# Tuning a Nanobody Against a Pseudomonas Antibiotic Biosynthesis Monooxygenase

Target sequence: MLINAVSTLEIEIAEGNVSALRCCVANYISRFEKLPGCLAYGLTNSALHSNLWLLSGYWENKEAMRAHFIASEFNALIWMIGRRSLGVRFASYFPHTGGEA

Starting nanobody (VHH): EVQLVESGGGLVQPGRSLTLSCAASGFTFDNYFSGWYRQAPGKQRELVAAIFLENTNYADSVKGRFTISRDNAKNSIYLQMNSLRPEDTALYYCARSGDKNGRFYGFVWGQGTQVTVSS

In silico complex, binder last:
């Protein structure tokens, strides 16, 4: 299966919220990775800024990714994160389209 | 220069409505978590309404009474507050996460607008 869409959620964590937030996010990840069209879903840290988390989804297609973003369970995750973080930024990425020769 | 400017606060009687506005300059609200927070005297700041992508969310204490909206063309977010109660009395802040350069610096905050609900 090829990756045809990538979603990223950059999260800045306040020091007092790390343990509670990690546990909650892990529960969501285990459910999201089983979603139709989801190839992988994971949480990583910035190598340079340990308080910056990256929540990444890897998708078979744009439609699967979009269906995830409008789902109530994703909305619940965003609310939980937004209440407990210093900032949240979303981005989507698609395969680099080769140029003509 | 990045700024958020709140307006629309005031003194109102219980049961009345107010609309808060937040205009942004120097950046947009698009792909950023944005919302309205409030801080009552002696309490911690709390998120009362948020908008992110196509989704809105509310604290349980304001569900059904408050509505957040975003107008990207006017670079603004709004909070419609209906059926106001004395416990809604607080300093209300508009906030957006991050900066317009895509770098992550926490929330950008406005100065706040006071809402006082008293008979």
């Amino acid at each position: 299966m090829l990756i045809n869409a990538v979603s990223t959620l950059e999260i800045e964590i306040a020091e007092g919220n790390v343990s509670a937030l990690r546990c909650c996010v892990a529960n969501y990840i285990s459910r999201f990775e089983k979603l139709p069209g989801c190839l992988a879903y994971g949480l990583t840290n910035s190598a340079l800024h340990s308080n910056l988390w990256l929540l990444s989804g890897y998708w078979e297609n744009k439609e699967a990714m979009r269906a995830h973003f409008i789902a109530s369970e994703f909305n619940a995750l965003i609310w939980m994160i937004g209440r407990r973080s210093l900032g949240v930024r979303f981005a989507s990425y698609f395969p680099h389209t080769g140029g003509e020769a | 220069e990045v700024q958020l400017v709140e307006s629309g606060g005031g003194l109102v009687q219980p049961g009345r409505s107010l609309t808060l506005s937040c205009a942004a300059s120097g950046f947009t609200f698009d792909n950023y978590f944005s919302g309205w927070y409030r801080q009552a005297p002696g309490k911690q700041r709390e998120l009362v309404a948020a908008i992110f992508l196509e989704n809105t969310n509310y604290a349980d204490s304001v569900k059904g009474r408050f509505t957040i909206s975003r107008d990207n063309a006017k670079n603004s977010i709004y909070l419609q507050m209906n059926s106001l109660r004395p416990e809604d009395t607080a300093l209300y802040y508009c906030a957006r996460s991050g900066d317009k350069n895509g770098r992550f610096y926490g929330f950008v905050w406005g100065q706040g607008t006071q809402v006082t609900v008293s008979s």

The site on this monooxygenase combines a helical surface, including F69, F74, N75, I78 and W79, with strands carrying L9, E10, E12 and L86 through F90. The binder meets it with all three CDR loops and framework residue L47. Numbering is sequential along each chain, not by an antibody scheme.

Every structure and outcome here is a computed prediction, with nothing measured in an assay. Each trial makes one mutation in the parent sequence, meaning the best design so far.

## Trial 1: F to S at position 104

Which is predicted to bind more tightly, the S104 variant or the parent sequence?

Result: Neither; they look equivalent, so the parent stays. In CDR3, F104 lies against target E10, E12, L52 and G87 through R89. Serine only grazes target R89, and binder S97 loses its contact with target G87. The contacts do not explain why so much packing is dispensable.

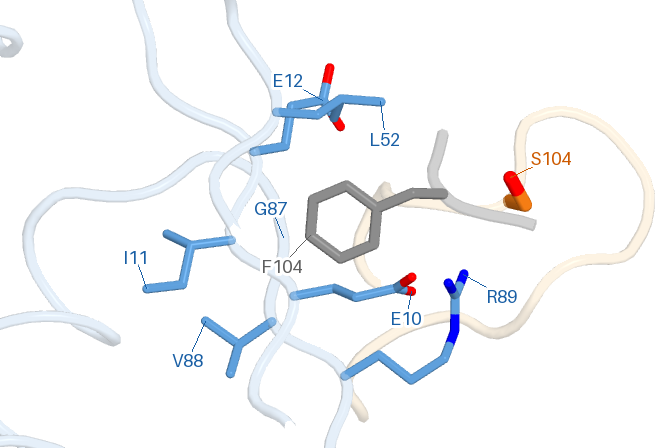
F to S at position 104 near target E10, E12, L52 and R89, with the old side chain gray, the new one orange and target residues blue. Dashes in these pictures mark polar contacts in a single prediction; the discussion ignores those that don't recur across predictions.

## Trial 2: N to T at position 55

What does threonine at this CDR2 position do to predicted binding strength?

Result: It is essentially unaffected, and N55 stays. Threonine gives up a hydrogen bond to the backbone of target F69 but still rests against target N75, suggesting that this bond is not essential.

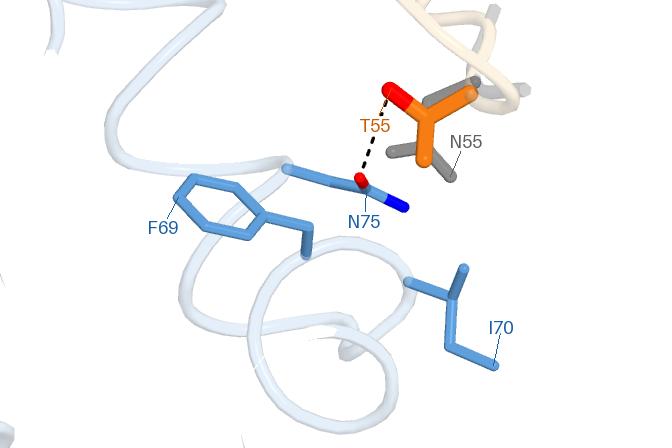
N to T at position 55, with target F69, I70 and N75.

## Trial 3: G to K at position 106

Is lysine at this point in CDR3 harmful or helpful?

Result: Harmful, by the prediction. G106 hydrogen-bonds through its backbone to target E12, whereas the lysine variant cannot be placed reliably. The loop may need glycine's conformational freedom, or lack room for a long side chain.

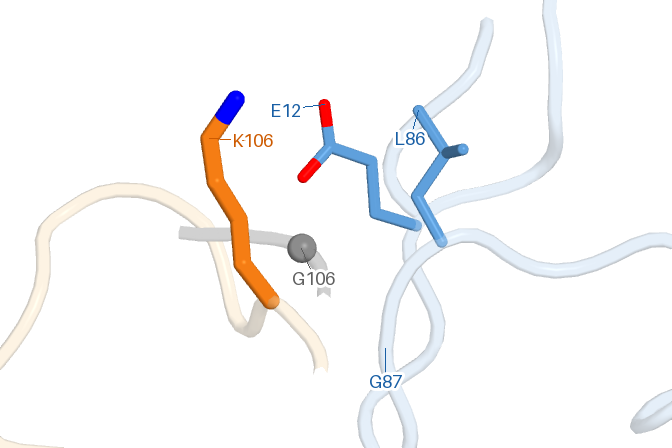
G to K at position 106, with target E12, L86 and G87.

## Trial 4: A to I at position 50

Should isoleucine here count as a gain-of-binding mutation?

Result: No, predicted binding is about level, and A50 stays. This CDR2 alanine touches target W79, and isoleucine reaches target I78 as well. However, binder N57 loses its hydrogen bond to the target N75 backbone and binder S97 leaves target G87, perhaps cancelling the gain.

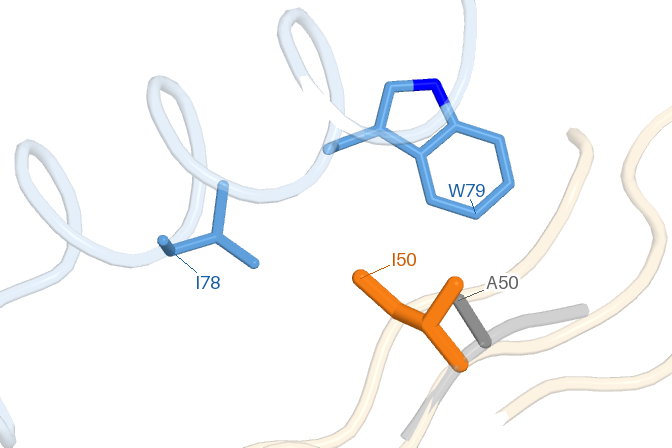
A to I at position 50, with target I78 and W79.

## Trial 5: A to E at position 50

Does glutamate at the same position favour or disfavour binding?

Result: It strongly disfavours predicted binding. Alanine's contact with target W79 gives way to an uncertain complex. Since the bulky isoleucine is tolerated, the likelier problem is burying a charge against a hydrophobic surface.

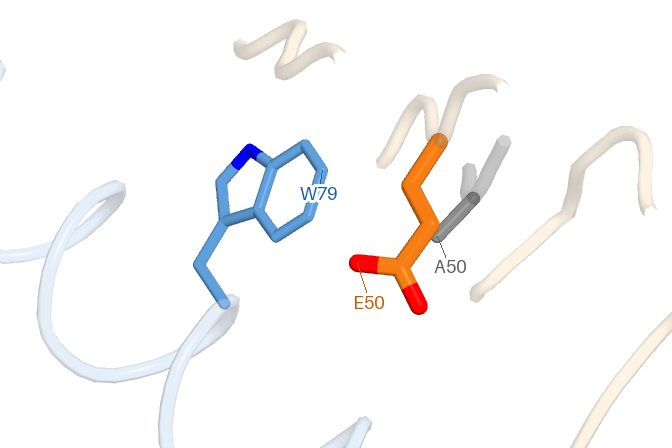
A to E at position 50, with target W79.

## Trial 6: L to V at position 53

Between the V53 variant and the parent sequence, which is expected to hold the target more tightly?

Result: The parent sequence. Its CDR2 leucine leans on target F90, while valine yields no dependable arrangement. Both are hydrophobic, but the shorter, beta-branched valine may fail to reach the ring.

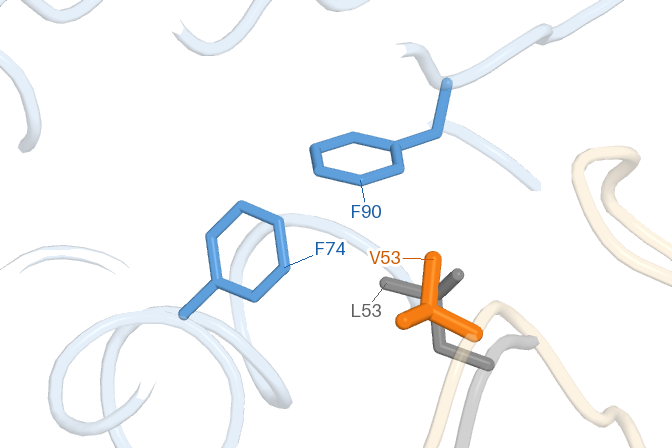
L to V at position 53, with target F74 and F90.

## Trial 7: N to D at position 55

How does aspartate here affect modelled binding strength?

Result: It falls sharply, and the binder's placement becomes unclear. Aspartate cannot donate asparagine's hydrogen bond to the target F69 backbone. Yet threonine loses that bond harmlessly, so the probable cause is a negative charge near backbone carbonyl oxygens.

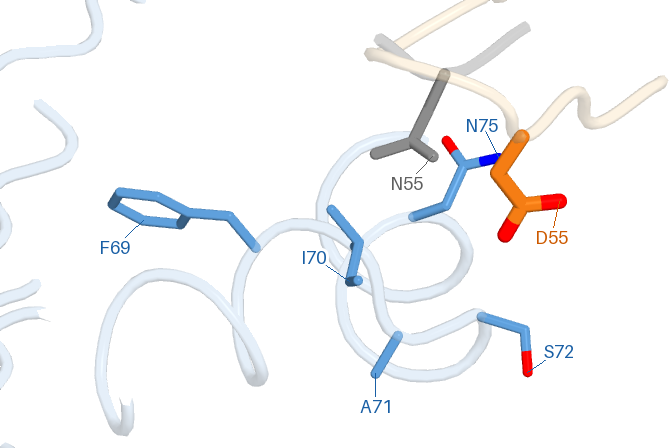
N to D at position 55, with target F69, I70, A71 and N75.

## Trial 8: F to N at position 52

Does this CDR2 mutation help or harm?

Result: It appears very harmful in the prediction. F52 sits among target L9, F74, I78 and F90, where helix meets strand. With asparagine no convincing complex forms, presumably because a small polar group cannot fill this hydrophobic pocket.

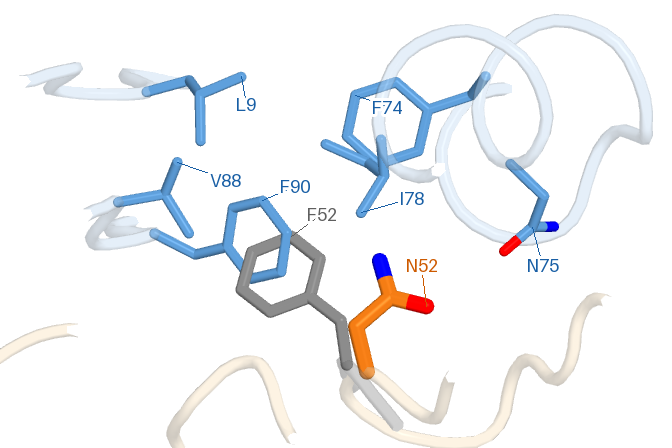
F to N at position 52, with target L9, F74, I78 and F90.

## Trial 9: S to Y at position 97

Is this CDR3 variant one that gains binding?

Result: No, it is predicted to be neutral, and the parent stays. Serine touches target G87 and V88 and hydrogen-bonds to the V88 backbone. Tyrosine keeps the packing, loses the bond and reaches target R89, possibly an even trade.

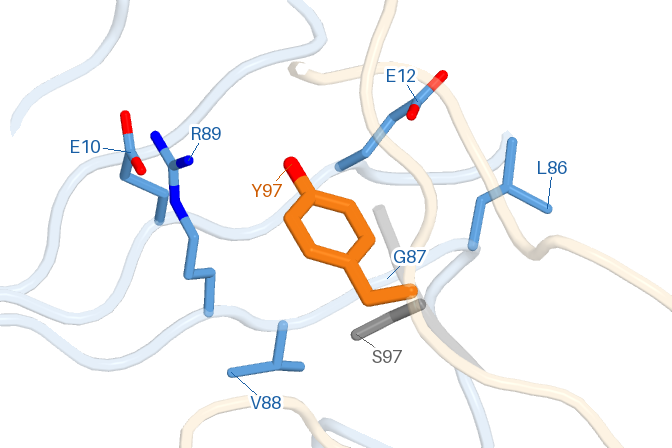
S to Y at position 97, with target G87, V88 and R89.

## Trial 10: F to H at position 52

Is binding favoured or disfavoured by histidine here?

Result: Disfavoured, as computed. Phenylalanine's packing against target L9, F74, I78 and F90 is replaced by no trustworthy fit. The penalty is smaller than with asparagine, suggesting that a ring helps but that histidine is too polar for the pocket.

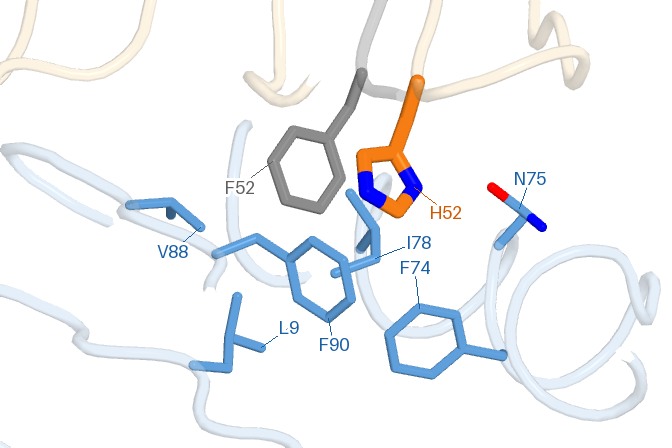
F to H at position 52, with target L9, F74, I78 and F90.

## Trial 11: F to N at position 33

Which has the higher predicted affinity, the N33 variant or the parent sequence?

Result: The parent sequence, by far. In CDR1, F33 nestles against target I78, G82 and V88 and shares a backbone hydrogen bond with V88. The variant has no reliable placement. Asparagine could make the same backbone bond, so the missing hydrophobic ring is the likely cause.

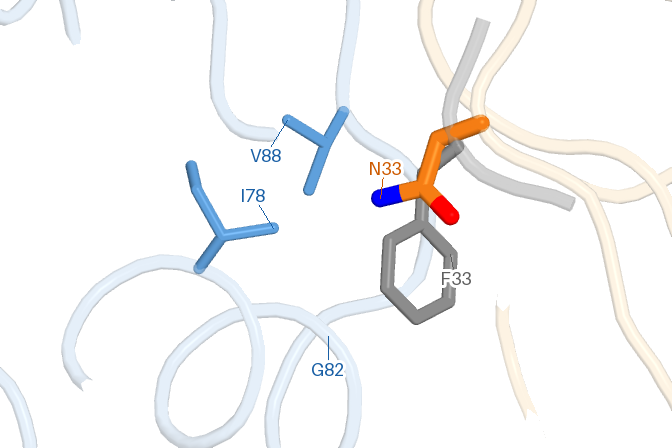
F to N at position 33, with the variant laid onto the earlier design's pose beside target I78, G82 and V88.

## Trial 12: Y to T at position 32

What is the impact of this CDR1 mutation on computed binding strength?

Result: Little or none, and Y32 stays. Tyrosine contacts target R89, while threonine contacts target F90 as the binder shifts. Binder F52 gains target F69, binder F107 gains target V88, and binder N55 moves its hydrogen bond from the target backbone at F69 to I70. Meanwhile binder F33 leaves target G82, and binder N57 loses its bond to the target N75 backbone. These changes seem to balance.

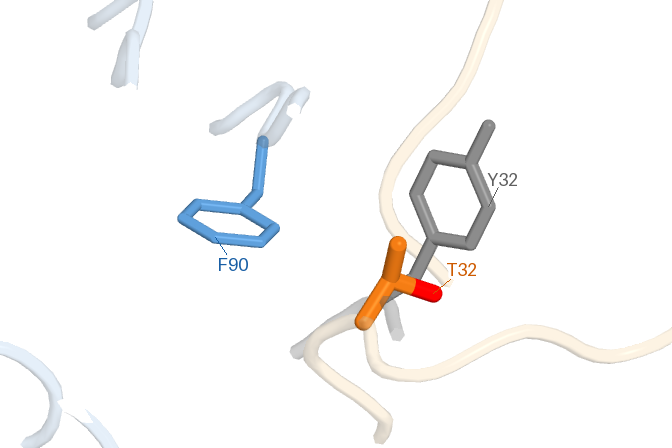
Y to T at position 32, with the old binder laid onto the new pose beside target F90.

## Trial 13: N to T at position 57

Is threonine at this CDR2 position helpful or harmful?

Result: Harmful, the prediction suggests. N57 hydrogen-bonds to both the backbone and side chain of target N75 and lies against target W79. Threonine leaves the complex in doubt, probably because it lacks the amide's reach and geometry.

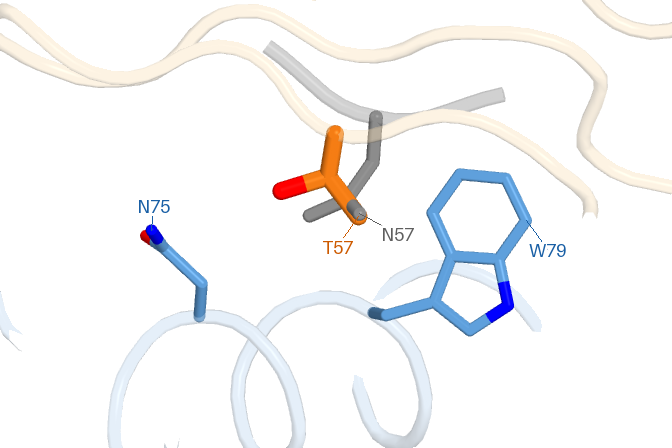
N to T at position 57, with target N75 and W79.

## Trial 14: A to G at position 59

Does removing this methyl group produce a gain in binding?

Result: No, modelled binding is about the same, and A59 stays. Both residues only brush target W79, so there seems little to gain or lose.

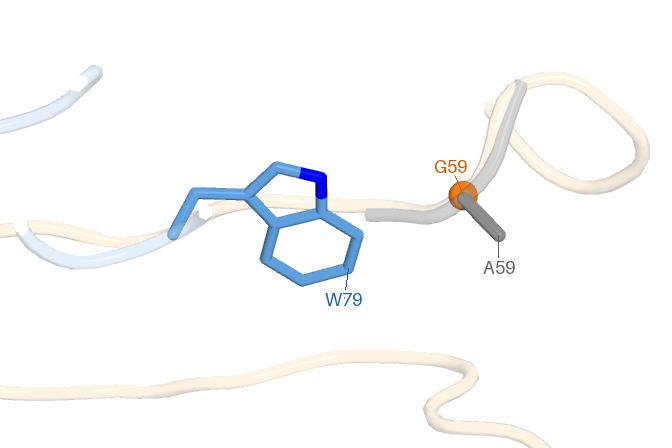
A to G at position 59, with target W79.

## Trial 15: S to G at position 97

Does glycine at this CDR3 position favour or disfavour binding?

Result: It strongly favours predicted binding, and G97 enters the parent sequence. Serine's packing on target G87 and V88 and its hydrogen bond to the V88 backbone give way to faint contact with target L86 and G87. Those losses cannot explain the gain, and size alone is doubtful because tyrosine is tolerated. Glycine may let the loop adopt a better backbone shape.

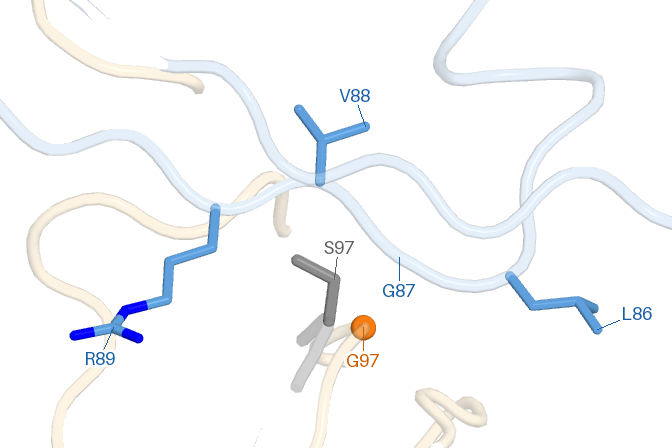
S to G at position 97, with target L86 through R89.

## Trial 16: F to L at position 107

Which is predicted to bind more tightly, the L107 variant or the parent sequence, both carrying G97?

Result: The L107 variant, by a wide margin, and it becomes the parent sequence. Phenylalanine presses on target L86, which leucine hardly reaches. Elsewhere in CDR3, R103 gains a salt bridge to target E12, plus a hydrogen bond and packing with target H49. The smaller side chain plausibly lets the loop settle where these interactions can form.

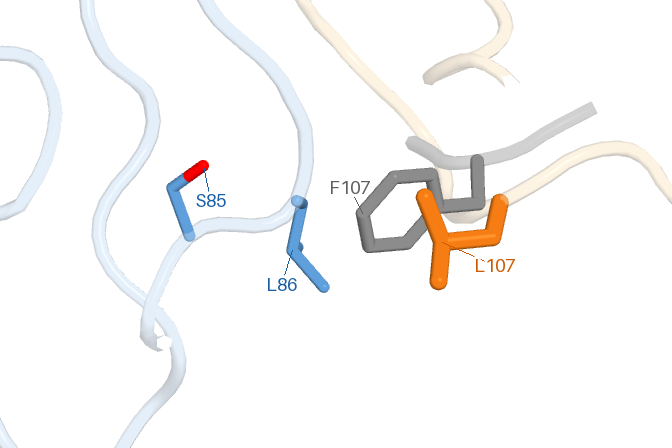
F to L at position 107, with target S85 and L86.

## What this target wants from a binder

The best design combines S to G at position 97 with F to L at position 107. Its interface is confidently modelled, and it is predicted to bind far better than the start.

Final sequence: EVQLVESGGGLVQPGRSLTLSCAASGFTFDNYFSGWYRQAPGKQRELVAAIFLENTNYADSVKGRFTISRDNAKNSIYLQMNSLRPEDTALYYCARGGDKNGRFYGLVWGQGTQVTVSS

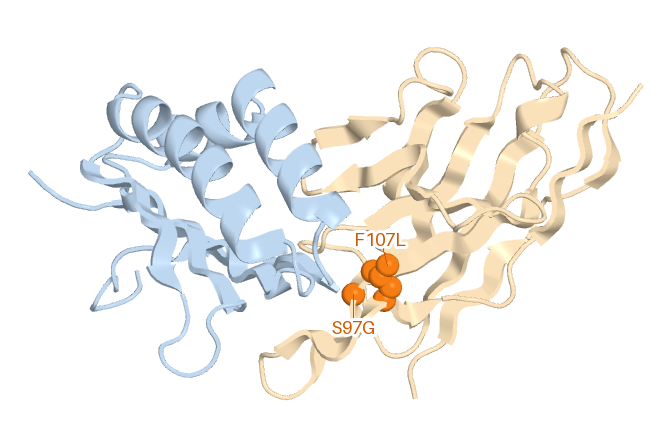
The whole final complex, with the target pale blue, the binder pale orange and side chains that differ from the start as orange spheres.

The predictions favour a hydrophobic core on the binder: phenylalanines at 33 and 52 between the target's helix and strand, leucine at 53 against target F90, and a nonpolar residue at 50 against target W79. Around it, binder N31 and F33 pair with the target strand's backbone, and binder N57 offers its amide to target N75.

In CDR3 they favour G97 and L107, apparently for loop shape more than direct contact. In the final model, binder R103 and D99 form salt bridges with target E12 and R89 respectively, though neither is tested by mutation. Binder positions 32, 59 and 104 tolerate the smaller residues tried in the starting design.

The predictions argue against negative charge at binder positions 50 and 55, polar replacements at 33 and 52, shorter beta-branched residues at 53 and 57, and lysine in place of G106.